Substitutions in a nanobody directed at a TraR/DksA regulator

An arginine projecting from a helix of the target offered a binder two kinds of contact, a long stem to lie against and a charged tip for hydrogen bonds. The target was a TraR/DksA family transcriptional regulator from Gammaproteobacteria, and the binder was a nanobody. All structures and binding outcomes described here were computed, not measured.

Target sequence: MVDRLDKLLTLKEELSARIAKINTELHNRRTSGKFSEQVVDRQNDDVLLNLKSEAEQELEQINHALTKIENSVYGICEKCHGKISSERLDAIPFAANCRNCFE

Starting nanobody: QVQLQESGGGLVQAGGSLRLSCAASGRTISTYTMAWFRQTPGKEREFVAAITPALDGTLYADSVKGRLTISRGNAKNTVSLQMNVLKPDDTAVYYCAALPPSPSLGEDYWGQGTQVTVSS

Predicted starting complex, target first:
């Protein structure tokens, strides 16, 4: 139980740091002056923007799980209100649904 | 359908190292959390390590933290578990798992397992 909070905070810190690095890399690429570099940078920018978007979505799920801890509802499936398995929460501590529920 | 194949298990002396690998086929697993679990006969399957799909965030069971390292390959179709300073208590069958973040995104997939045996 206590280690789930620590795991979530660790993931949050790692994700936030990596998002910041992506933002820095995007900024550095936009300061290039050459057209050929800008074309390659635009293709790489799309990849980085997609990675950032995926990371931000995961970060939102982590923050939601942290809010559930604060509200004493952590580990409760948001669809069926049943218990999410310990095995699933070990691997995916920010899981909001049990494996038997559909979205 | 995803199929997972573990490799790299075997017999090793205490204090030694092994590198387990898990290869996925059938479809990409880039959106899945990849995890390692282990099991000894007569005990429940135990979580070992996981790596999240977004920017490879990592999680470890307390019993292995600092000794085991999970990583994902460049193409995201493989995941590895570097196992250092192995102990007899690490003896188990190690399973690779691919777990979608939501059940609506797909099924859980499990490999066949690879035996790790640590002798004193």

Numbering ran sequentially along each chain, not by an antibody scheme. The arginine, R18, and its helical neighbours faced the nanobody's CDR2, while the target's stretch from E87 to R99 met mainly framework residues and CDR3. Each mutant was made from and compared with the template, the best design up to that point.

Once L55P was introduced, the nanobody became a far weaker binder in the prediction. This CDR2 leucine had nestled among the target's L15, R18, I22 and A55, with a backbone hydrogen bond to R18. The mutant could not be placed reliably, perhaps because proline both shortened the side chain and constrained the backbone.

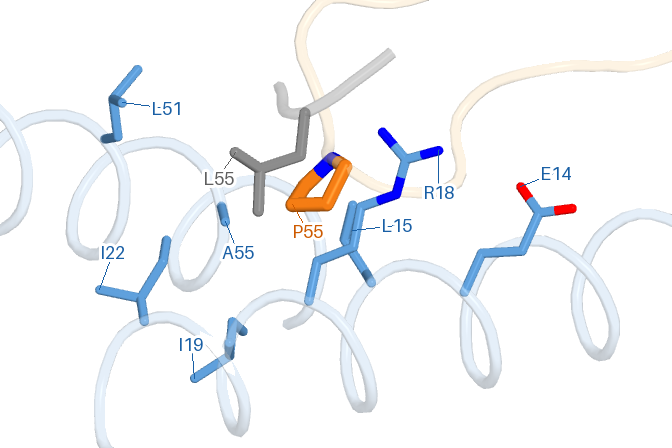
L55P laid onto the template's pose, with the old side chain gray, the new one orange and target residues, including L15, R18 and I22, blue. Throughout, dashed lines are the polar contacts of just the one model drawn; the text goes by what most predictions agree on, which may be fewer bonds.

There was reason to expect that G57H made binding much weaker. The CDR2 glycine had only grazed the target's L11, E14 and R18, and with histidine no dependable complex emerged. A rigid, polar ring may have been hard to accommodate there.

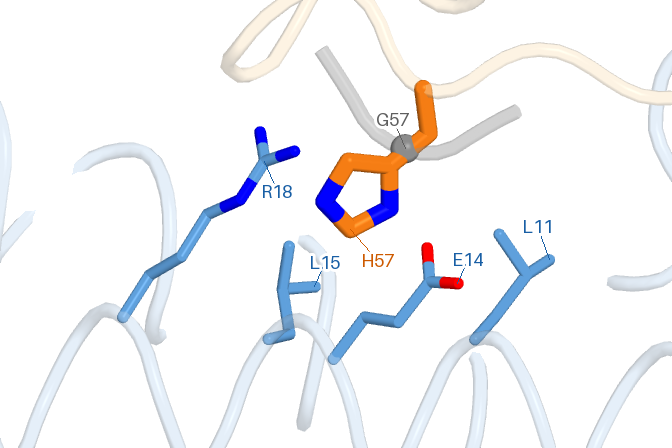
G57H beside target residues L11, E14, L15 and R18.

For T52I, the direction of predicted binding was downward. The CDR2 threonine had touched the target's L11 and hydrogen-bonded to its E58, whereas isoleucine leaned on its F94. Packing appeared elsewhere against the target's A91 and I92, but the binder's P101 lost its backbone bond to target R88. Added nonpolar contact apparently could not replace the hydroxyl.

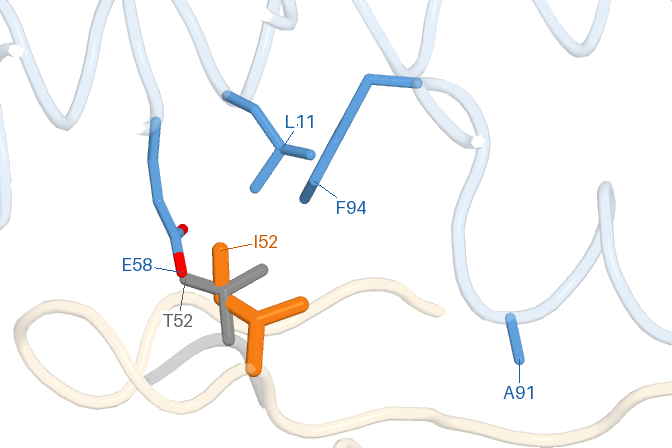
T52I among target residues L11, E58, A91 and F94.

G57R was flagged for a possible large loss of predicted affinity. Glycine's light contact with the helix gave way to a complex with no settled arrangement. A positive charge close to the target's R18 was a plausible cause.

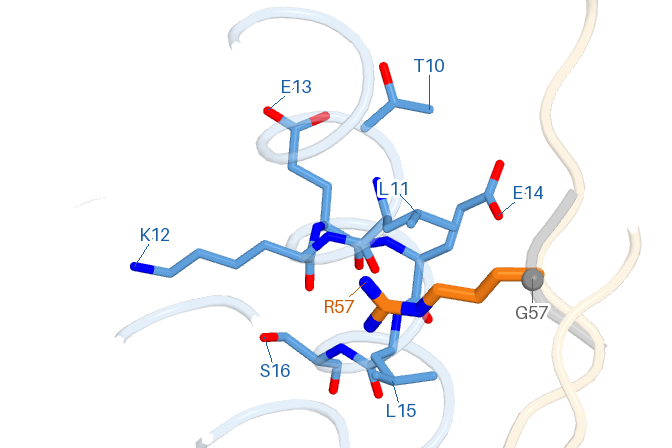
G57R laid onto the template's pose, near target residues L11, E14 and L15.

With P100A in place, the nanobody became a tighter predicted binder. Alanine kept this CDR3 position's backbone hydrogen bond to the target's R88, while the binder's T52, L55 and L99 gained contacts with the target's F94, L51 and I92, respectively. Removing the proline ring may have let the loops settle more closely. This mutant became the template.

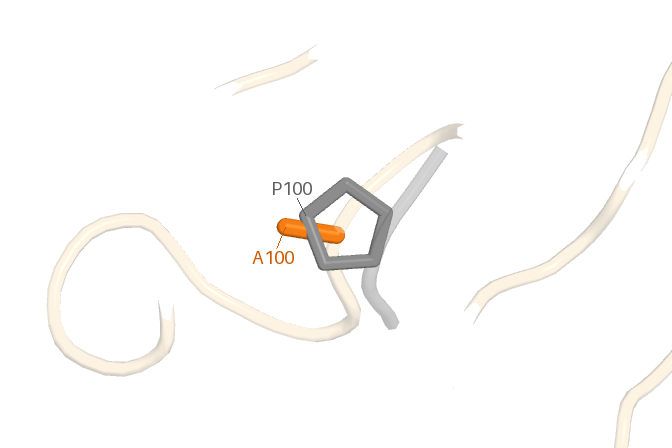
P100A, with no target residue close enough to be drawn.

L55Y was expected to weaken binding. Leucine had reached the target's L15, R18, I22, L51 and A55, but tyrosine rested on R18 alone, without the backbone hydrogen bond. Together with the proline result, this suggested a patch better suited to a branched aliphatic side chain than to either ring.

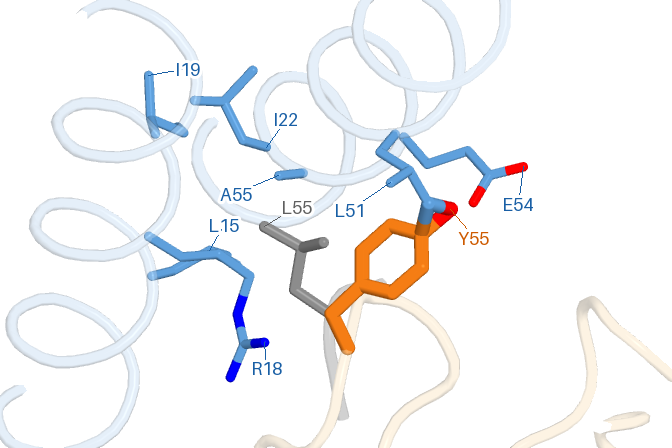
L55Y with target residues L15, R18, I22, L51 and A55.

G57M moved predicted binding neither up nor down appreciably, and the template was retained. Where glycine had scarcely reached the helix, methionine lay against the target's L11, E14 and R18. Losses elsewhere may have cancelled the benefit: the binder's T52 let go of target E58 and F94, and its D62 lost a salt bridge to target K7. Bulk alone therefore seemed not to explain the histidine and arginine results, although those predated P100A.

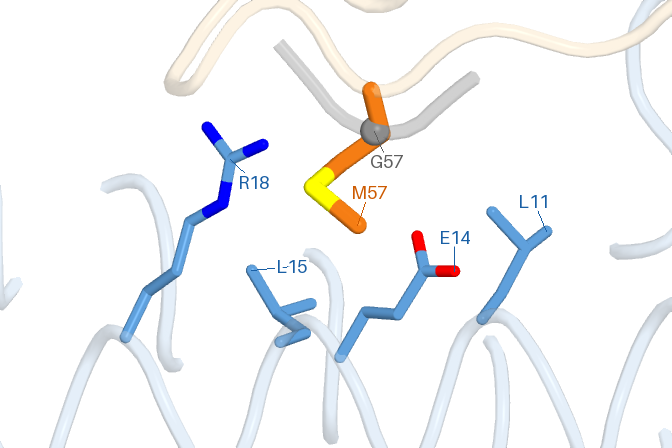
G57M beside target residues L11, E14, L15 and R18.

The prediction for A54M signalled a steep loss of affinity. The CDR2 alanine had sat against the target's A55 and E58, with a backbone hydrogen bond to the latter. Methionine yielded no reliable binding geometry, probably because so close an approach left room for little more than a methyl group.

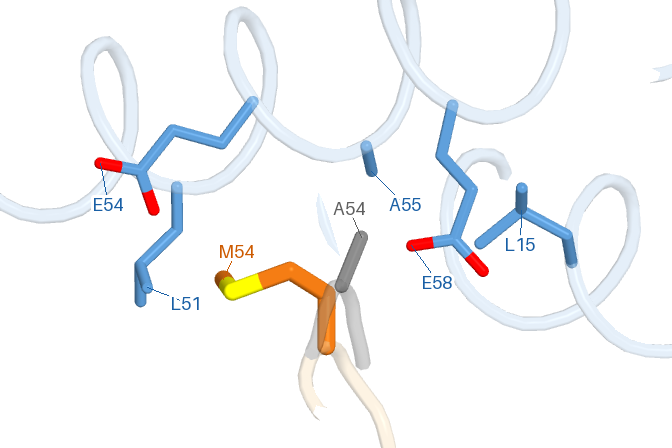
A54M near target residues L51, E54, A55 and E58.

Once T58N was made, the modelled nanobody became a much weaker binder. The CDR2 threonine had formed a backbone hydrogen bond to the target's E14, whereas asparagine held no lasting contact. The binder's L55 also shifted from target L51 and A55 toward E14, and its D62 lost the salt bridge to target K7. Threonine's branched side chain may have helped hold the loop in register.

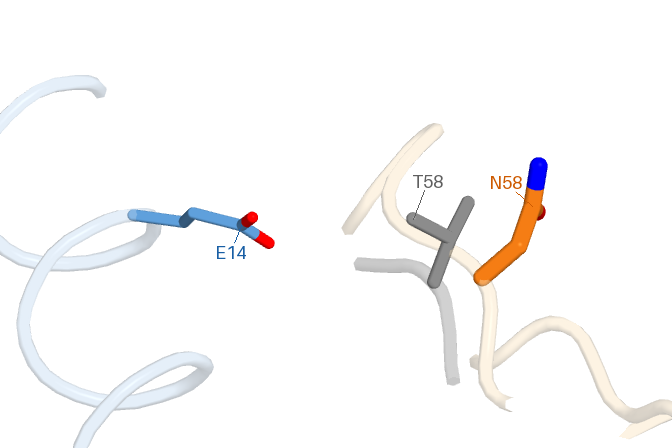
T58N beside target residue E14.

There was reason to expect that G57A left binding about as strong as before, and it was not carried forward. The new methyl group turned a glancing contact with the target's E14 into packing, while the binder's T52 and P103 lost touch with target F94 and R99, respectively. Like methionine, this nonpolar residue was tolerated without evident benefit.

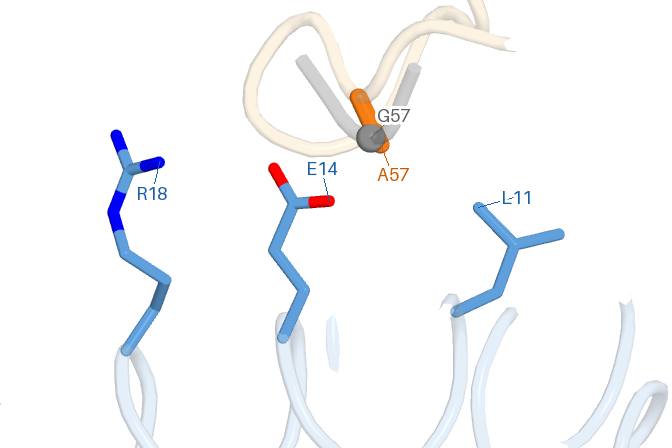
G57A with target residues L11, E14 and R18.

For T31G, predicted binding moved upward. Neither residue at this CDR1 position had a steady contact with the target. Elsewhere, the binder's T52 and P103 parted from target F94 and R99, and its D108 lost a salt bridge to target R88, so the contacts did not explain the gain. The template now carried T31G/P100A.

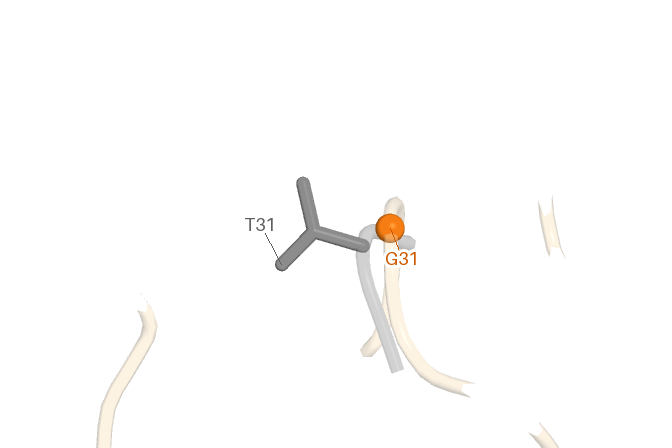
T31G, with no target residue near enough to be shown.

D108S was flagged for a possible severe drop in computed affinity. The CDR3 aspartate had lain against the target's R99 and formed a salt bridge with it. Short, neutral serine could not supply that charge pairing, which may be why the mutant found no well-defined position on the target.

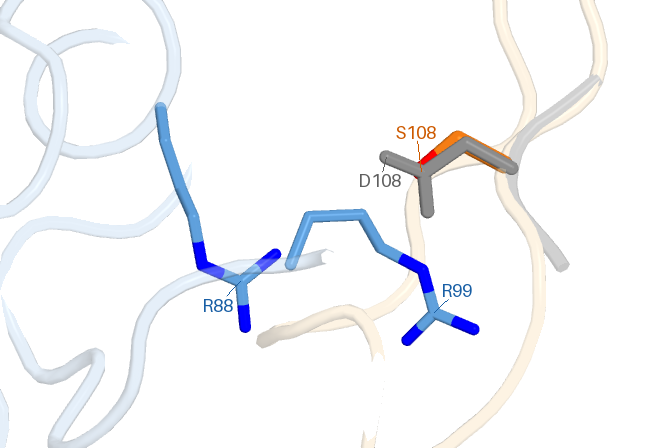
D108S laid onto the template's pose, with target residues R88 and R99.

With L59W introduced, the nanobody was predicted to bind far more weakly. The CDR2 leucine had fitted between the target's K7, L11 and P93. Tryptophan kept those contacts, reached target A91 and hydrogen-bonded to the backbone of target D90. However, target K7 lost both its backbone hydrogen bond with the binder's Y60 and its salt bridge with D62. The large ring seemed to gain its contacts by displacing the neighbouring framework.

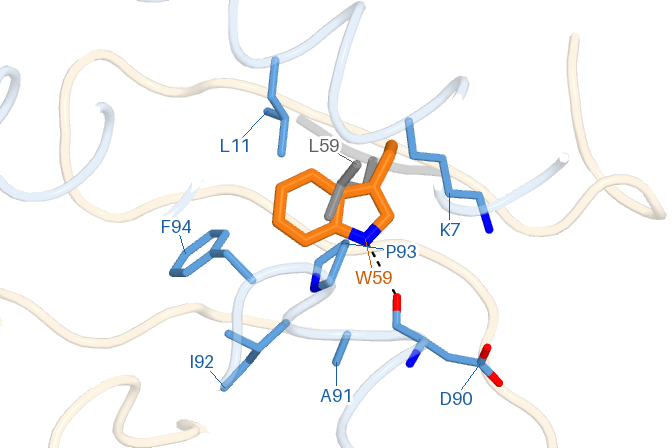
L59W among target residues K7, L11, D90, A91 and P93.

L59E was expected to make binding much weaker. Leucine's contacts with the target's K7, L11 and P93 gave way to no trustworthy complex. Despite the nearby lysine, burying a carboxylate against leucine and proline was probably costly.

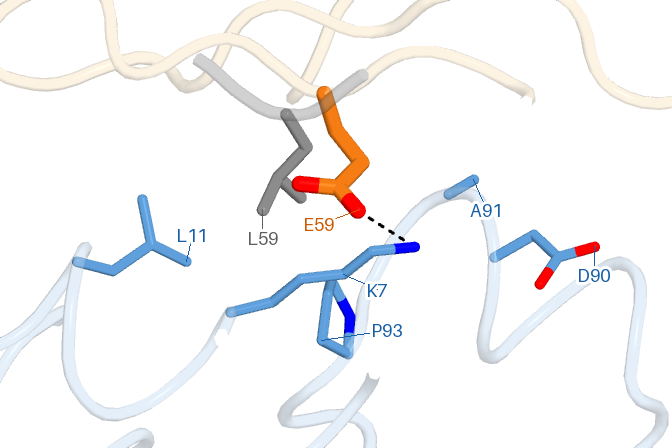
L59E near target residues K7, L11, D90 and P93.

For L99M, predicted binding showed no clear direction, and the template stood. The CDR3 leucine had only brushed the target's A91 and I92. Methionine rested more fully on A91, but exchanging one nonpolar side chain for another apparently mattered little here.

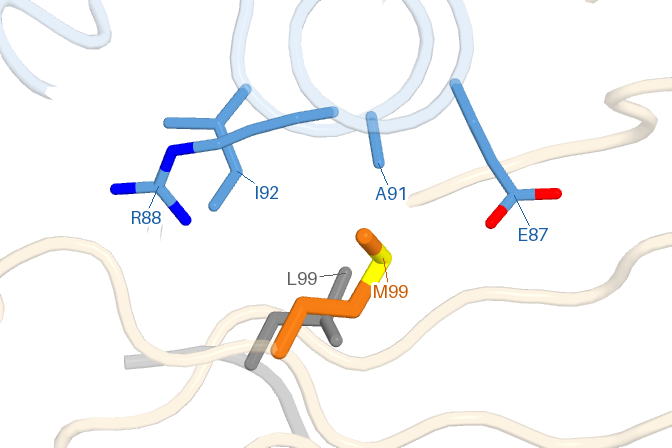
L99M with target residues E87, R88, A91 and I92.

The prediction for S102E signalled a possible gain in affinity. The CDR3 serine had hardly reached the target's R88, whereas glutamate hydrogen-bonded to its N97. The binder's adjacent P103 and S104 also came to rest on target R99 and F102, respectively. The longer side chain may have tethered the loop, with a charge suited to the nearby arginines. The substitution joined the template.

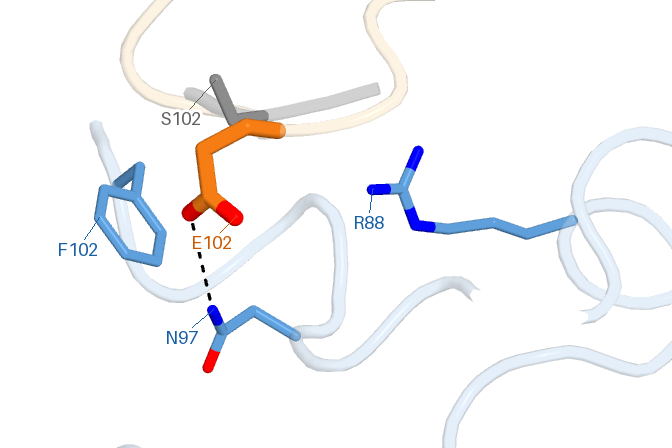
S102E with target residues R88, N97 and F102.

Once T33D was introduced, the nanobody became a far weaker predicted binder. The CDR1 threonine had pressed against the target's I92, and with aspartate the binding arrangement was uncertain. A charged group was probably a poor partner for that hydrophobic surface.

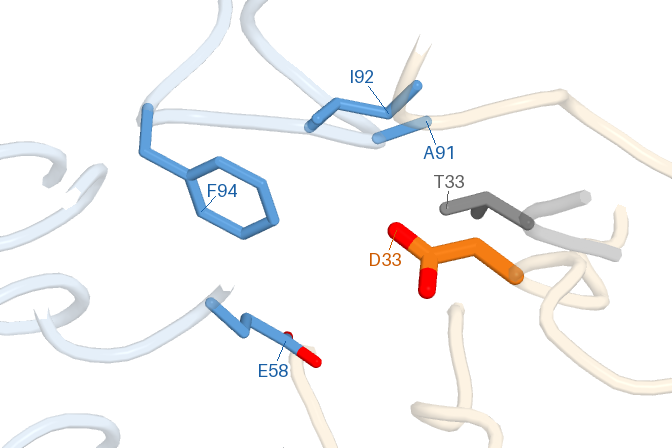
T33D near target residues E58, A91, I92 and F94.

The best design overall carried T31G/P100A/S102E. It had a confidently modelled interface and was predicted to bind far better than the starting nanobody.

Final nanobody: QVQLQESGGGLVQAGGSLRLSCAASGRTISGYTMAWFRQTPGKEREFVAAITPALDGTLYADSVKGRLTISRGNAKNTVSLQMNVLKPDDTAVYYCAALAPEPSLGEDYWGQGTQVTVSS

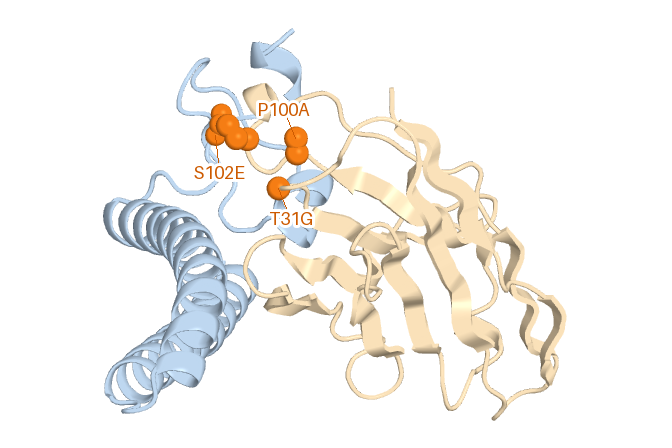
The final complex, with the target pale blue, the binder pale orange and the side chains changed by T31G/P100A/S102E as orange spheres.

Against this target's helices, the predictions favored a closely fitted CDR2 with leucines at 55 and 59, a small residue at 54, and threonines at 52 and 58, the former bonding to target E58. Binder position 57 accepted glycine, alanine or methionine. On the other side of the site, they favored the binder's T33 against target I92, its acidic D108 opposite target R99, and its E102 within reach of target N97. Alanine at binder position 100 and glycine at 31 appeared to help indirectly. Framework salt bridges from R45 and D62 to the target's E87 and K7 were present in the final design but were never tested directly.

The predictions disfavored proline or tyrosine at binder position 55, added bulk at 54 or 59, histidine or arginine at 57, isoleucine at 52 and asparagine at 58. They also argued against removing the charge at 108 or adding one at 33 or 59. Acidic side chains suited this target where they met its exposed polar partners, and fared poorly against its hydrophobic patches.